Scientist: The nanobody covers a largely helical patch on its target, a bacterial acylphosphatase, where hydrophobic side chains lie among charged ones.

The target sequence is MIAYILTIYGKVQGVFYRDFVQENAKKLHITGWVKNETDGSVSAFVQGERGNLLALIDILETGPSHADVTRIEKTALLPEESLKEFTIK

The starting nanobody is QVQLVESGGGLVQPGGSLRLSCAASGFTSDRIQMNWYRQVPGQGLEWVTSILRSGDTEYADSVKGRFTVSRDNPKSTVSLQMNSLKPEDTGVYYCMALELFPGITEHWGQGTQVTVSS

Computed backbone of the complex, before any changes:
């Protein structure tokens, strides 16, 4: 199990982006959280099997129909084993 | 109808090279992440590499620097160049097309045997 923090830039707030992240993370057995940031970006902590995390990142680059993702930054970090769900903050 | 056909497996000596190909049909290519997995005898499936729709690639630590994945979207093919092969690379190699939309769907090939042995 590995983890990333993702920072997602673009037109990504007010377009159901966090719901989109949660839905796809659950399908891929990914735990963590997603939140809106005050600078207009979306941040997510994601952890799971590496192939599934890469699938999630690929999905998130498209986003939901009204989003416009310009960049996703990822930084590796240690998993948080106490997190058993994927939540919206 | 979605179909994946792997080819290029075989017997090779340690240190040798093989190039695997995966031909995909029945897909819309802009919705597909392509992946290679392998099954080593007595173990479960191991993720080897992915190539994302963006063209970005990622590799398992055990194959970094030795394997290179590439994709030809017009031809709907993906290739895996395997260099500096080791006995522990022996296994059945599967390509997997991950259809990302509308739902997440895995499509698996039949596999191709790679044997690295003296």
């Amino acid at each position: 199990m590995i983890a990333y923090i993702l920072t997602i830039y673009g037109k990504v707030q007010g377009v159901f982006y966090r719901d989109f992240v949660q839905e796809n993370a659950k399908k891929l057995h990914i735990t963590g959280w997603v939140k809106n940031e005050t600078d207009g970006s979306v941040s997510a902590f994601v952890q799971g099997e590496r192939g599934n995390l890469l699938a999630l990142i690929d999905i998130l680059e498209t986003g939901p129909s009204h989003a416009d993702v310009t960049r996703i930054e990822k930084t590796a970090l240690l998993p948080e084993e106490s997190l058993k769900e994927f939540t919206i903050k | 109808q979605v179909q994946l056909v792997e080819s290029g497996g075989g017997l090779v000596q340690p240190g040798g090279s093989l190039r695997l190909s995966c031909a995909a049909s029945g897909f819309t290519s802009d919705r597909i992440q392509m992946n290679w997995y392998r099954q080593v005898p007595g173990q479960g499936l191991e993720w080897v590499t992915s190539i994302l729709r963006s063209g970005d690639t990622e590799y398992a630590d055990s194959v970094k620097g030795r394997f290179t994945v590439s994709r030809d979207n017009p031809k709907s093919t993906v290739s895996l160049q395997m260099n500096s092969l080791k006995p522990e690379d022996t296994g059945v190699y599967y390509c997997m097309a991950l259809e990302l939309f509308p739902g997440i769907t895995e499509h698996w090939g039949q596999g191709t045997q790679v044997t690295v042995s003296s």

Numbering is sequential along each chain, not by an antibody scheme. How should I read the results?

Colleague: All structures and outcomes here are computed, and none has experimental support. Each mutant is built on and compared with the reference, the best design so far. Mutations are always in the binder.

Scientist: Take S50F/S54G/Y59N in CDR2. Ser50 grazes target Leu54, Tyr59 grazes target Arg50, and Ser54 has no steady partner.

Colleague: The modelled interface deteriorates, and the mutant has no reliable placement. Phenylalanine may crowd a spot suited to serine, but the three effects can't be separated.

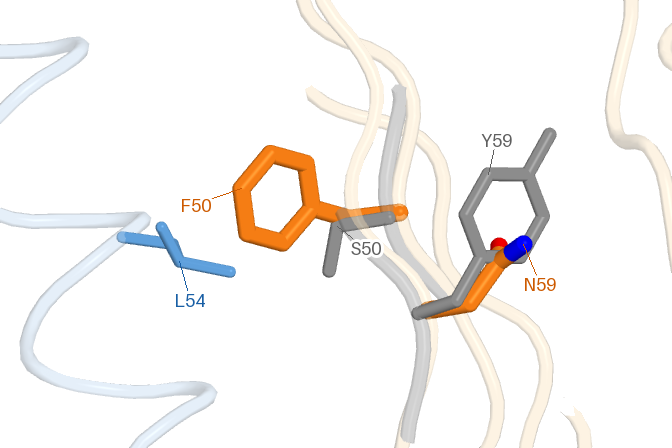
S50F and Y59N near target Leu54, overlaid on the reference pose, with old side chains gray, new ones orange and target residues blue. Each close-up shows one of several predicted models, with close polar atoms joined by dashes; a bond that most other predictions lack is treated as absent in the text.

Scientist: What about S54T/L98V/L100Y? Ser54 is free, while in CDR3 Leu98 rests on target Ala55 and Leu100 on target Asp58 and Ile59.

Colleague: That is predicted to weaken binding, leaving the pose uncertain. Shortening one leucine and swapping the other for a ring could spoil the loop's fit.

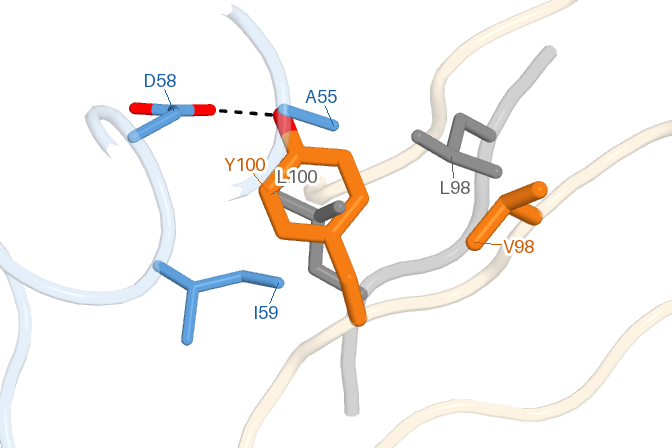
L100Y and L98V beside target Ala55, Asp58 and Ile59.

Scientist: And S50R/L52R/E58Y? Ser50 skims target Leu54, and Leu52 lies against target Asp58. Binder Glu58 touches that same Leu54 and forms a salt bridge with target Lys74.

Colleague: Predicted affinity decreases, and no dependable pose emerges. Tyrosine can't keep the salt bridge, and two long arginines may be hard to accommodate.

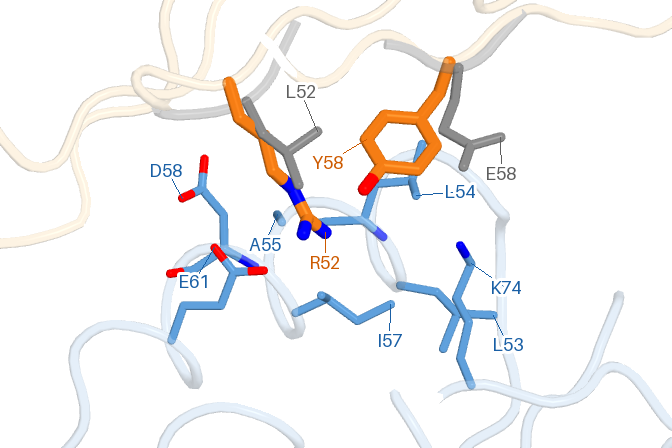
E58Y and L52R overlaid on the reference pose, near target Leu54, Asp58 and Lys74.

Scientist: Suppose L98R replaces the leucine that rests on target Ala55.

Colleague: The modelled interface improves greatly, making this the reference. Arg98 still touches Ala55 and adds hydrogen bonds to target Asn52 and the backbone of target Gly51, although binder Leu52 loses its contact with target Asp58. Arginine probably suits the spot because its stem covers the alanine while its tip reaches polar groups that leucine can't bond with.

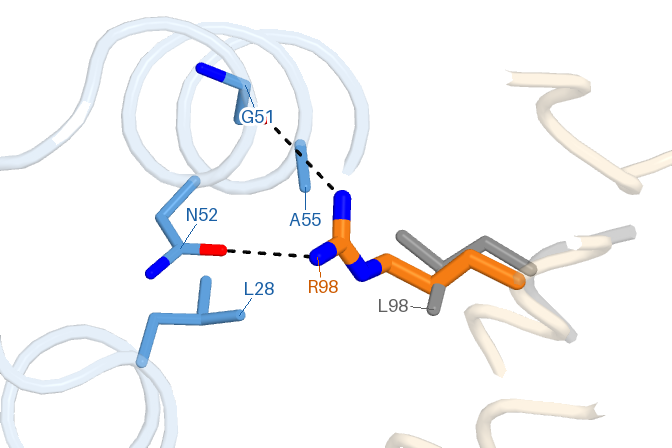
L98R among target Leu28, Gly51, Asn52 and Ala55.

Scientist: What does L100G do to the leucine lying across target Asp58 and Ile59?

Colleague: It is predicted to be very harmful, and the binder can't be placed with confidence. Glycine likely gives up the hydrophobic cover over Ile59 and may loosen CDR3.

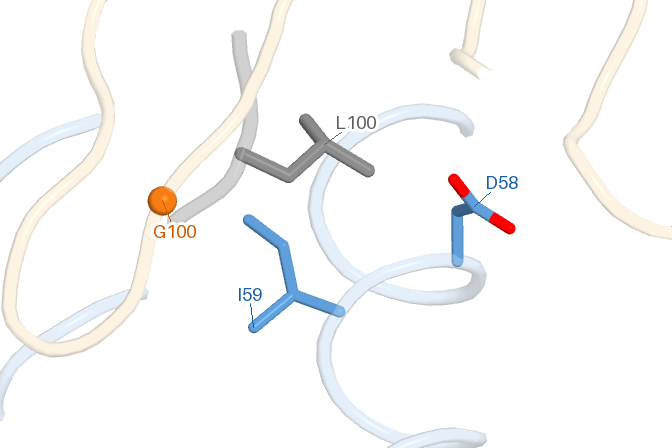
L100G next to target Asp58 and Ile59.

Scientist: Consider E58R/Y59D/F101I. Here Glu58 touches target Leu54, Tyr59's backbone hydrogen-bonds to target Arg50, and Phe101 sits against target Ile59 and Thr62.

Colleague: Predicted affinity decreases sharply, with no trustworthy pose. An arginine near target Lys74 could be repelled, and losing the Phe101 ring could cost packing, but neither is tested alone.

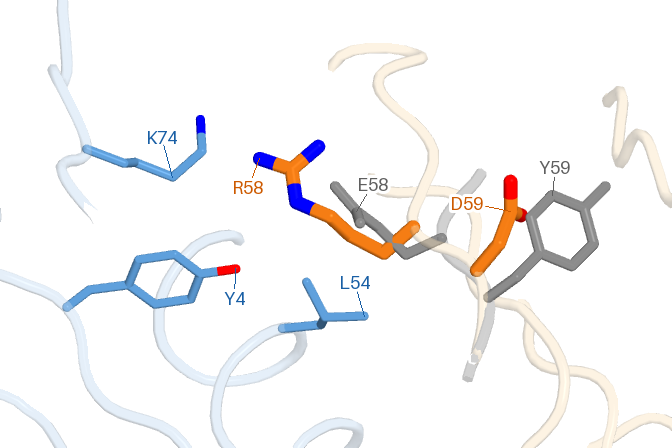
E58R and Y59D with target Tyr4, Leu54 and Lys74.

Scientist: How about R31I/S50R/R53L? Arg31 in CDR1 hydrogen-bonds to target Thr62, and Ser50 brushes target Gly51 and Leu54. Arg53 forms a salt bridge with target Asp58 and hydrogen-bonds to its backbone and to Thr62.

Colleague: The combination is predicted to be strongly deleterious and gives no settled pose. Hydrophobic replacements can't reproduce the two arginines' polar bonds, which is a plausible cause, though the bulk added at position 50 may contribute.

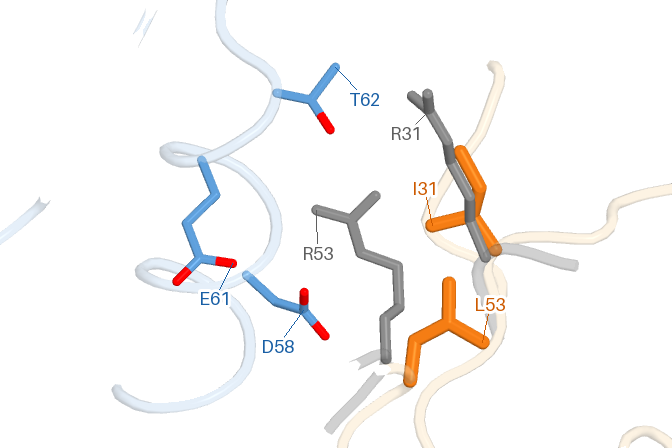
R53L and R31I overlaid on the reference pose, near target Asp58, Glu61 and Thr62.

Scientist: Then L52H/R53S/R98T. Leu52 now only grazes target Leu54 and Asp58, Arg53 holds target Asp58 and Thr62, and Arg98 reaches target Gly51, Asn52 and Ala55.

Colleague: The modelled interface deteriorates badly, and the docking becomes unreliable. Serine and threonine can hydrogen-bond, but they are uncharged and probably too short to stand in for the arginines.

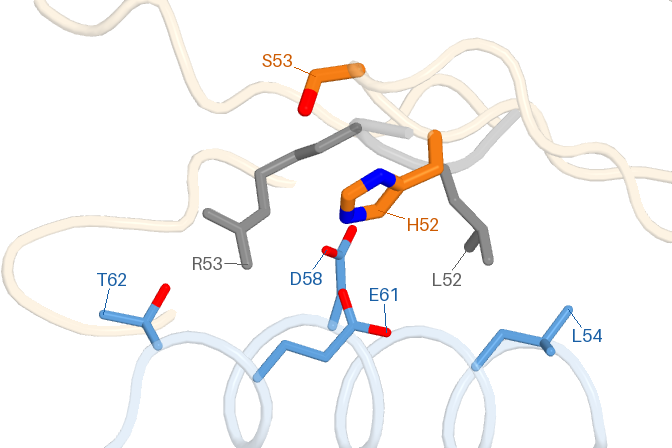
L52H and R53S overlaid on the reference pose, near target Leu54, Asp58 and Thr62.

Scientist: What happens with I32V/Q33H/I104L? In CDR1, Ile32 has no steady contact and Gln33 touches target Ala55. Ile104 in CDR3 lies against target Lys27, Leu28 and Ile59.

Colleague: Together they are predicted to strengthen binding, and all three enter the reference. Val32 stays out of contact, and Leu104 keeps the same partners. His33 meets target Leu54, Ala55 and Asp58 and hydrogen-bonds to the aspartate. A compact ring that both packs and bonds is an appealing explanation, but this mutant doesn't isolate it.

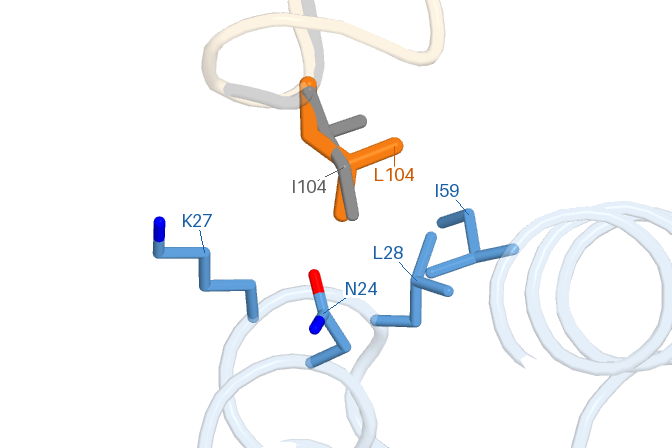
I104L beside target Asn24, Lys27, Leu28 and Ile59.

Scientist: And L100I, again at the leucine over target Asp58 and Ile59?

Colleague: That is predicted to be about neutral, so the reference keeps leucine. Ile100 holds both partners and adds target Ala55, while binder Leu104 gains target Asn24. However, binder Phe101 loses target Ile59 and Thr62, and binder Arg98 its bond to target Gly51. Gains and losses seem to cancel, suggesting that either aliphatic side chain of this size will serve.

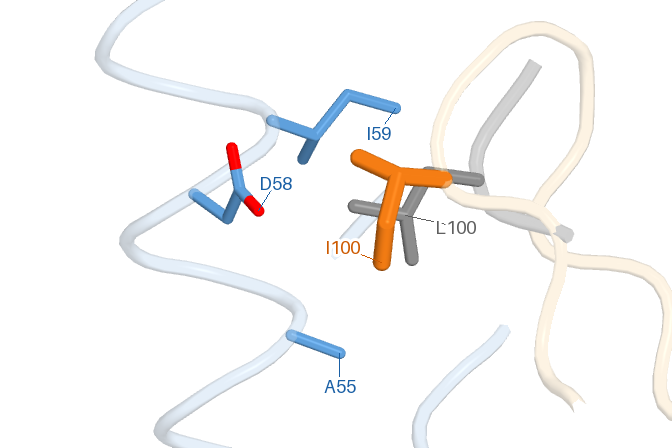
L100I against target Ala55, Asp58 and Ile59.

Scientist: Y59F removes a hydroxyl from the residue whose backbone bonds to target Arg50. What follows?

Colleague: Predicted affinity increases, and Phe59 joins the reference. Its backbone bond persists. Binder Leu52 regains target Asp58, and binder Arg53 gains backbone hydrogen bonds with that aspartate. Meanwhile binder Trp47 loses target Glu49, and binder Arg98 loses target Leu28 and Gly51. CDR2 may settle differently, but the contacts don't show why the hydroxyl matters.

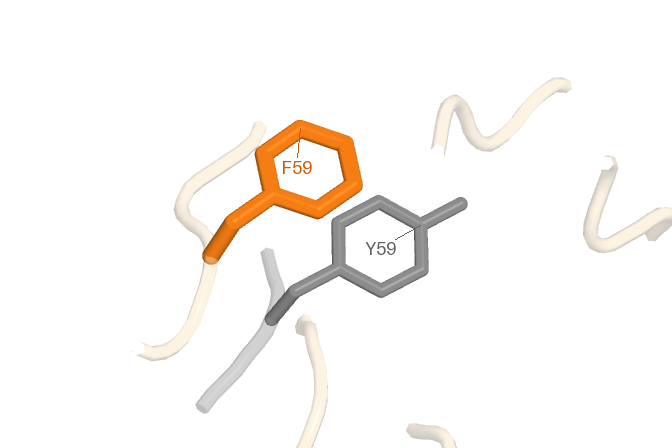
Y59F, with no target residue close enough to be drawn.

Scientist: What about H33I? The histidine touches target Ala55 and Asp58 and hydrogen-bonds to the latter.

Colleague: It is predicted to be harmful. Ile33 touches both residues but can't make the hydrogen bond. Binder Leu52 also loses target Asp58, and binder Glu58 its salt bridge to target Lys74, while Arg98 and Leu104 in CDR3 pick up target Leu28 and Asn24 respectively. Packing alone apparently doesn't replace histidine's bond.

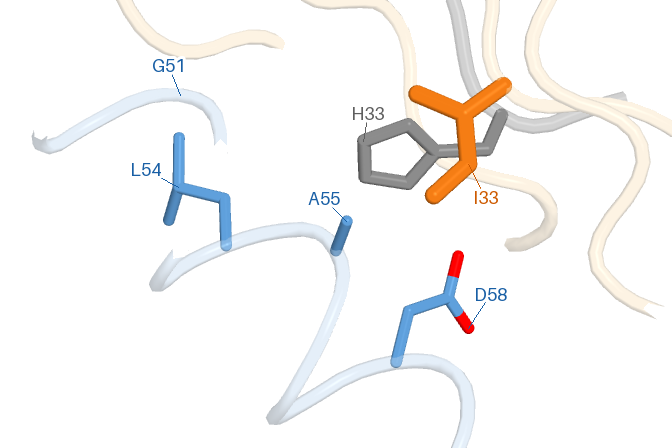
H33I among target Gly51, Leu54, Ala55 and Asp58.

Scientist: How does L52E fare, where leucine lies against target Asp58?

Colleague: It is predicted to weaken binding severely, with no credible pose. The new carboxylate would sit beside the aspartate's, so repulsion is a likely contributor, along with the loss of a nonpolar surface.

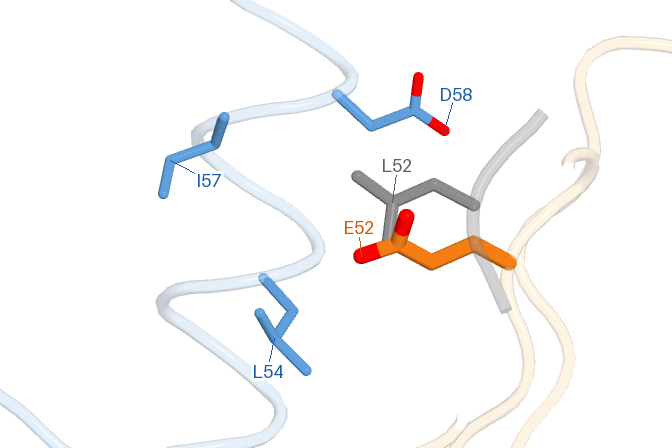
L52E near target Leu54, Ile57 and Asp58.

Scientist: And L104F, at the leucine touching target Lys27, Leu28 and Ile59?

Colleague: Predicted affinity decreases steeply. Phe104 keeps all three partners, and binder Arg98 gains target Leu28. Yet binder Phe101 loses target Phe20, binder Leu52 loses target Asp58, and binder Glu58 loses a salt bridge to target Arg50. The larger ring may shift the whole binder, so unchanged local partners don't guarantee a good fit.

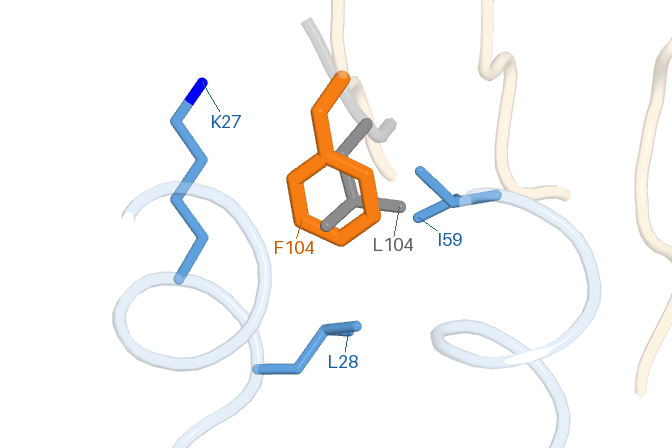
L104F against target Lys27, Leu28 and Ile59.

Scientist: Take H33Y, exchanging the ring that touches target Ala55 and bonds to target Asp58.

Colleague: This is predicted to be highly deleterious, and the binder's position becomes uncertain. Tyrosine can donate a hydrogen bond, but it is probably too long for a space that accepts glutamine, histidine and isoleucine.

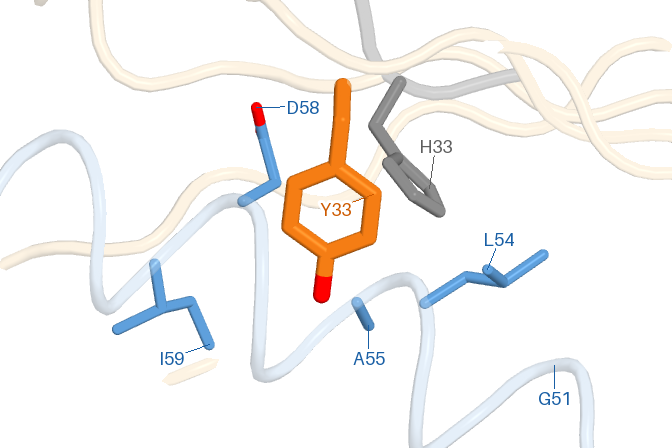
H33Y with target Leu54, Ala55, Asp58 and Ile59.

Scientist: What of L52Y, at the leucine beside target Asp58?

Colleague: The modelled interface deteriorates drastically, with no convincing placement. Tyrosine is uncharged, so repulsion can't explain every result here. Along with glutamate, and the mixed mutants carrying arginine or histidine, it suggests a preference for a modest nonpolar side chain.

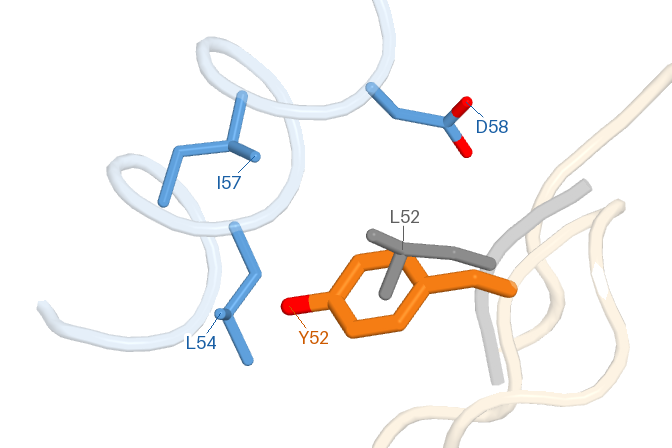
L52Y overlaid on the reference pose, near target Leu54, Ile57 and Asp58.

Scientist: And R98V? The arginine hydrogen-bonds to target Asn52 and rests on target Ala55.

Colleague: It is predicted to be very harmful, and no pose can be trusted. Valine has neither the reach nor the polar tip for Asn52. Since leucine, threonine and valine all lack arginine's combination of the two, both probably matter.

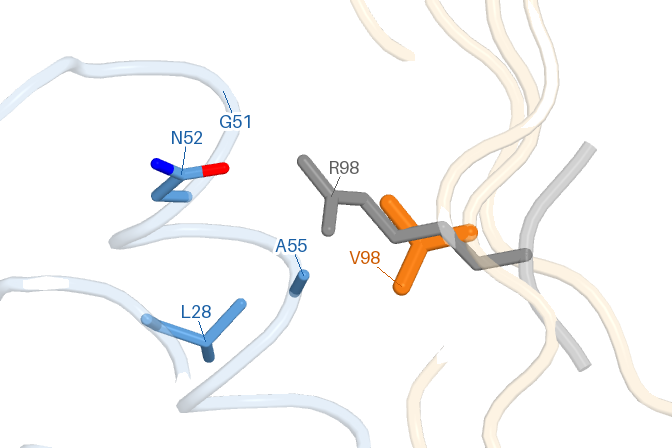
R98V among target Leu28, Gly51, Asn52 and Ala55.

Scientist: Which design comes out best overall?

Colleague: The one carrying I32V/Q33H/Y59F/L98R/I104L. Its interface is modelled with confidence, and its predicted affinity is far above that of the start.

Its sequence is QVQLVESGGGLVQPGGSLRLSCAASGFTSDRVHMNWYRQVPGQGLEWVTSILRSGDTEFADSVKGRFTVSRDNPKSTVSLQMNSLKPEDTGVYYCMARELFPGLTEHWGQGTQVTVSS

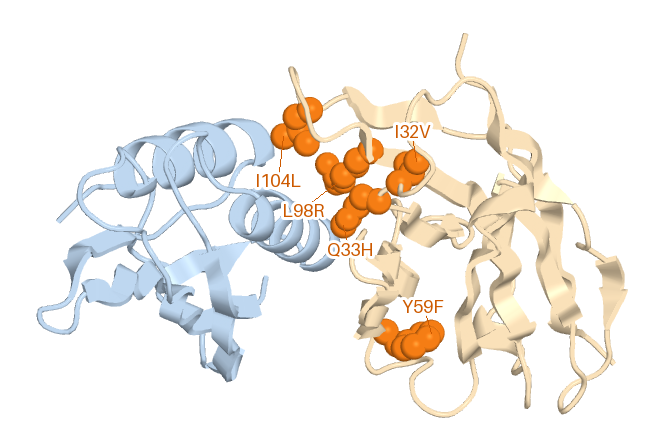
The final complex, with the target pale blue, the binder pale orange and side chains that differ from the start as orange spheres.

Scientist: So what does this target want from a binder?

Colleague: The predictions favor hydrogen-bond donors reaching into the helical face: binder Arg98 for target Asn52, and binder His33 and Arg53 for target Asp58, with nonpolar Leu52 alongside. They also favor a hydrophobic CDR3 cluster around target Ile59, with leucine or isoleucine at 100, Phe101 extending to target Phe20 and Thr62, and an aliphatic residue at 104 against target Lys27 and Leu28. Phenylalanine is preferred to tyrosine at binder position 59.

At the other end, binder Glu58 and Asp61 pair with target Arg50, and Glu58 also with target Lys74. Framework Trp47 covers target Arg50, Gly51 and Leu54, and framework Tyr37 bonds to target Glu49. These residues, like Arg53 and Phe101, are never changed alone, so their individual weight is uncertain.

The predictions argue against large rings at binder positions 33, 52 and 104, an acid at 52, glycine at 100, and short side chains at 98.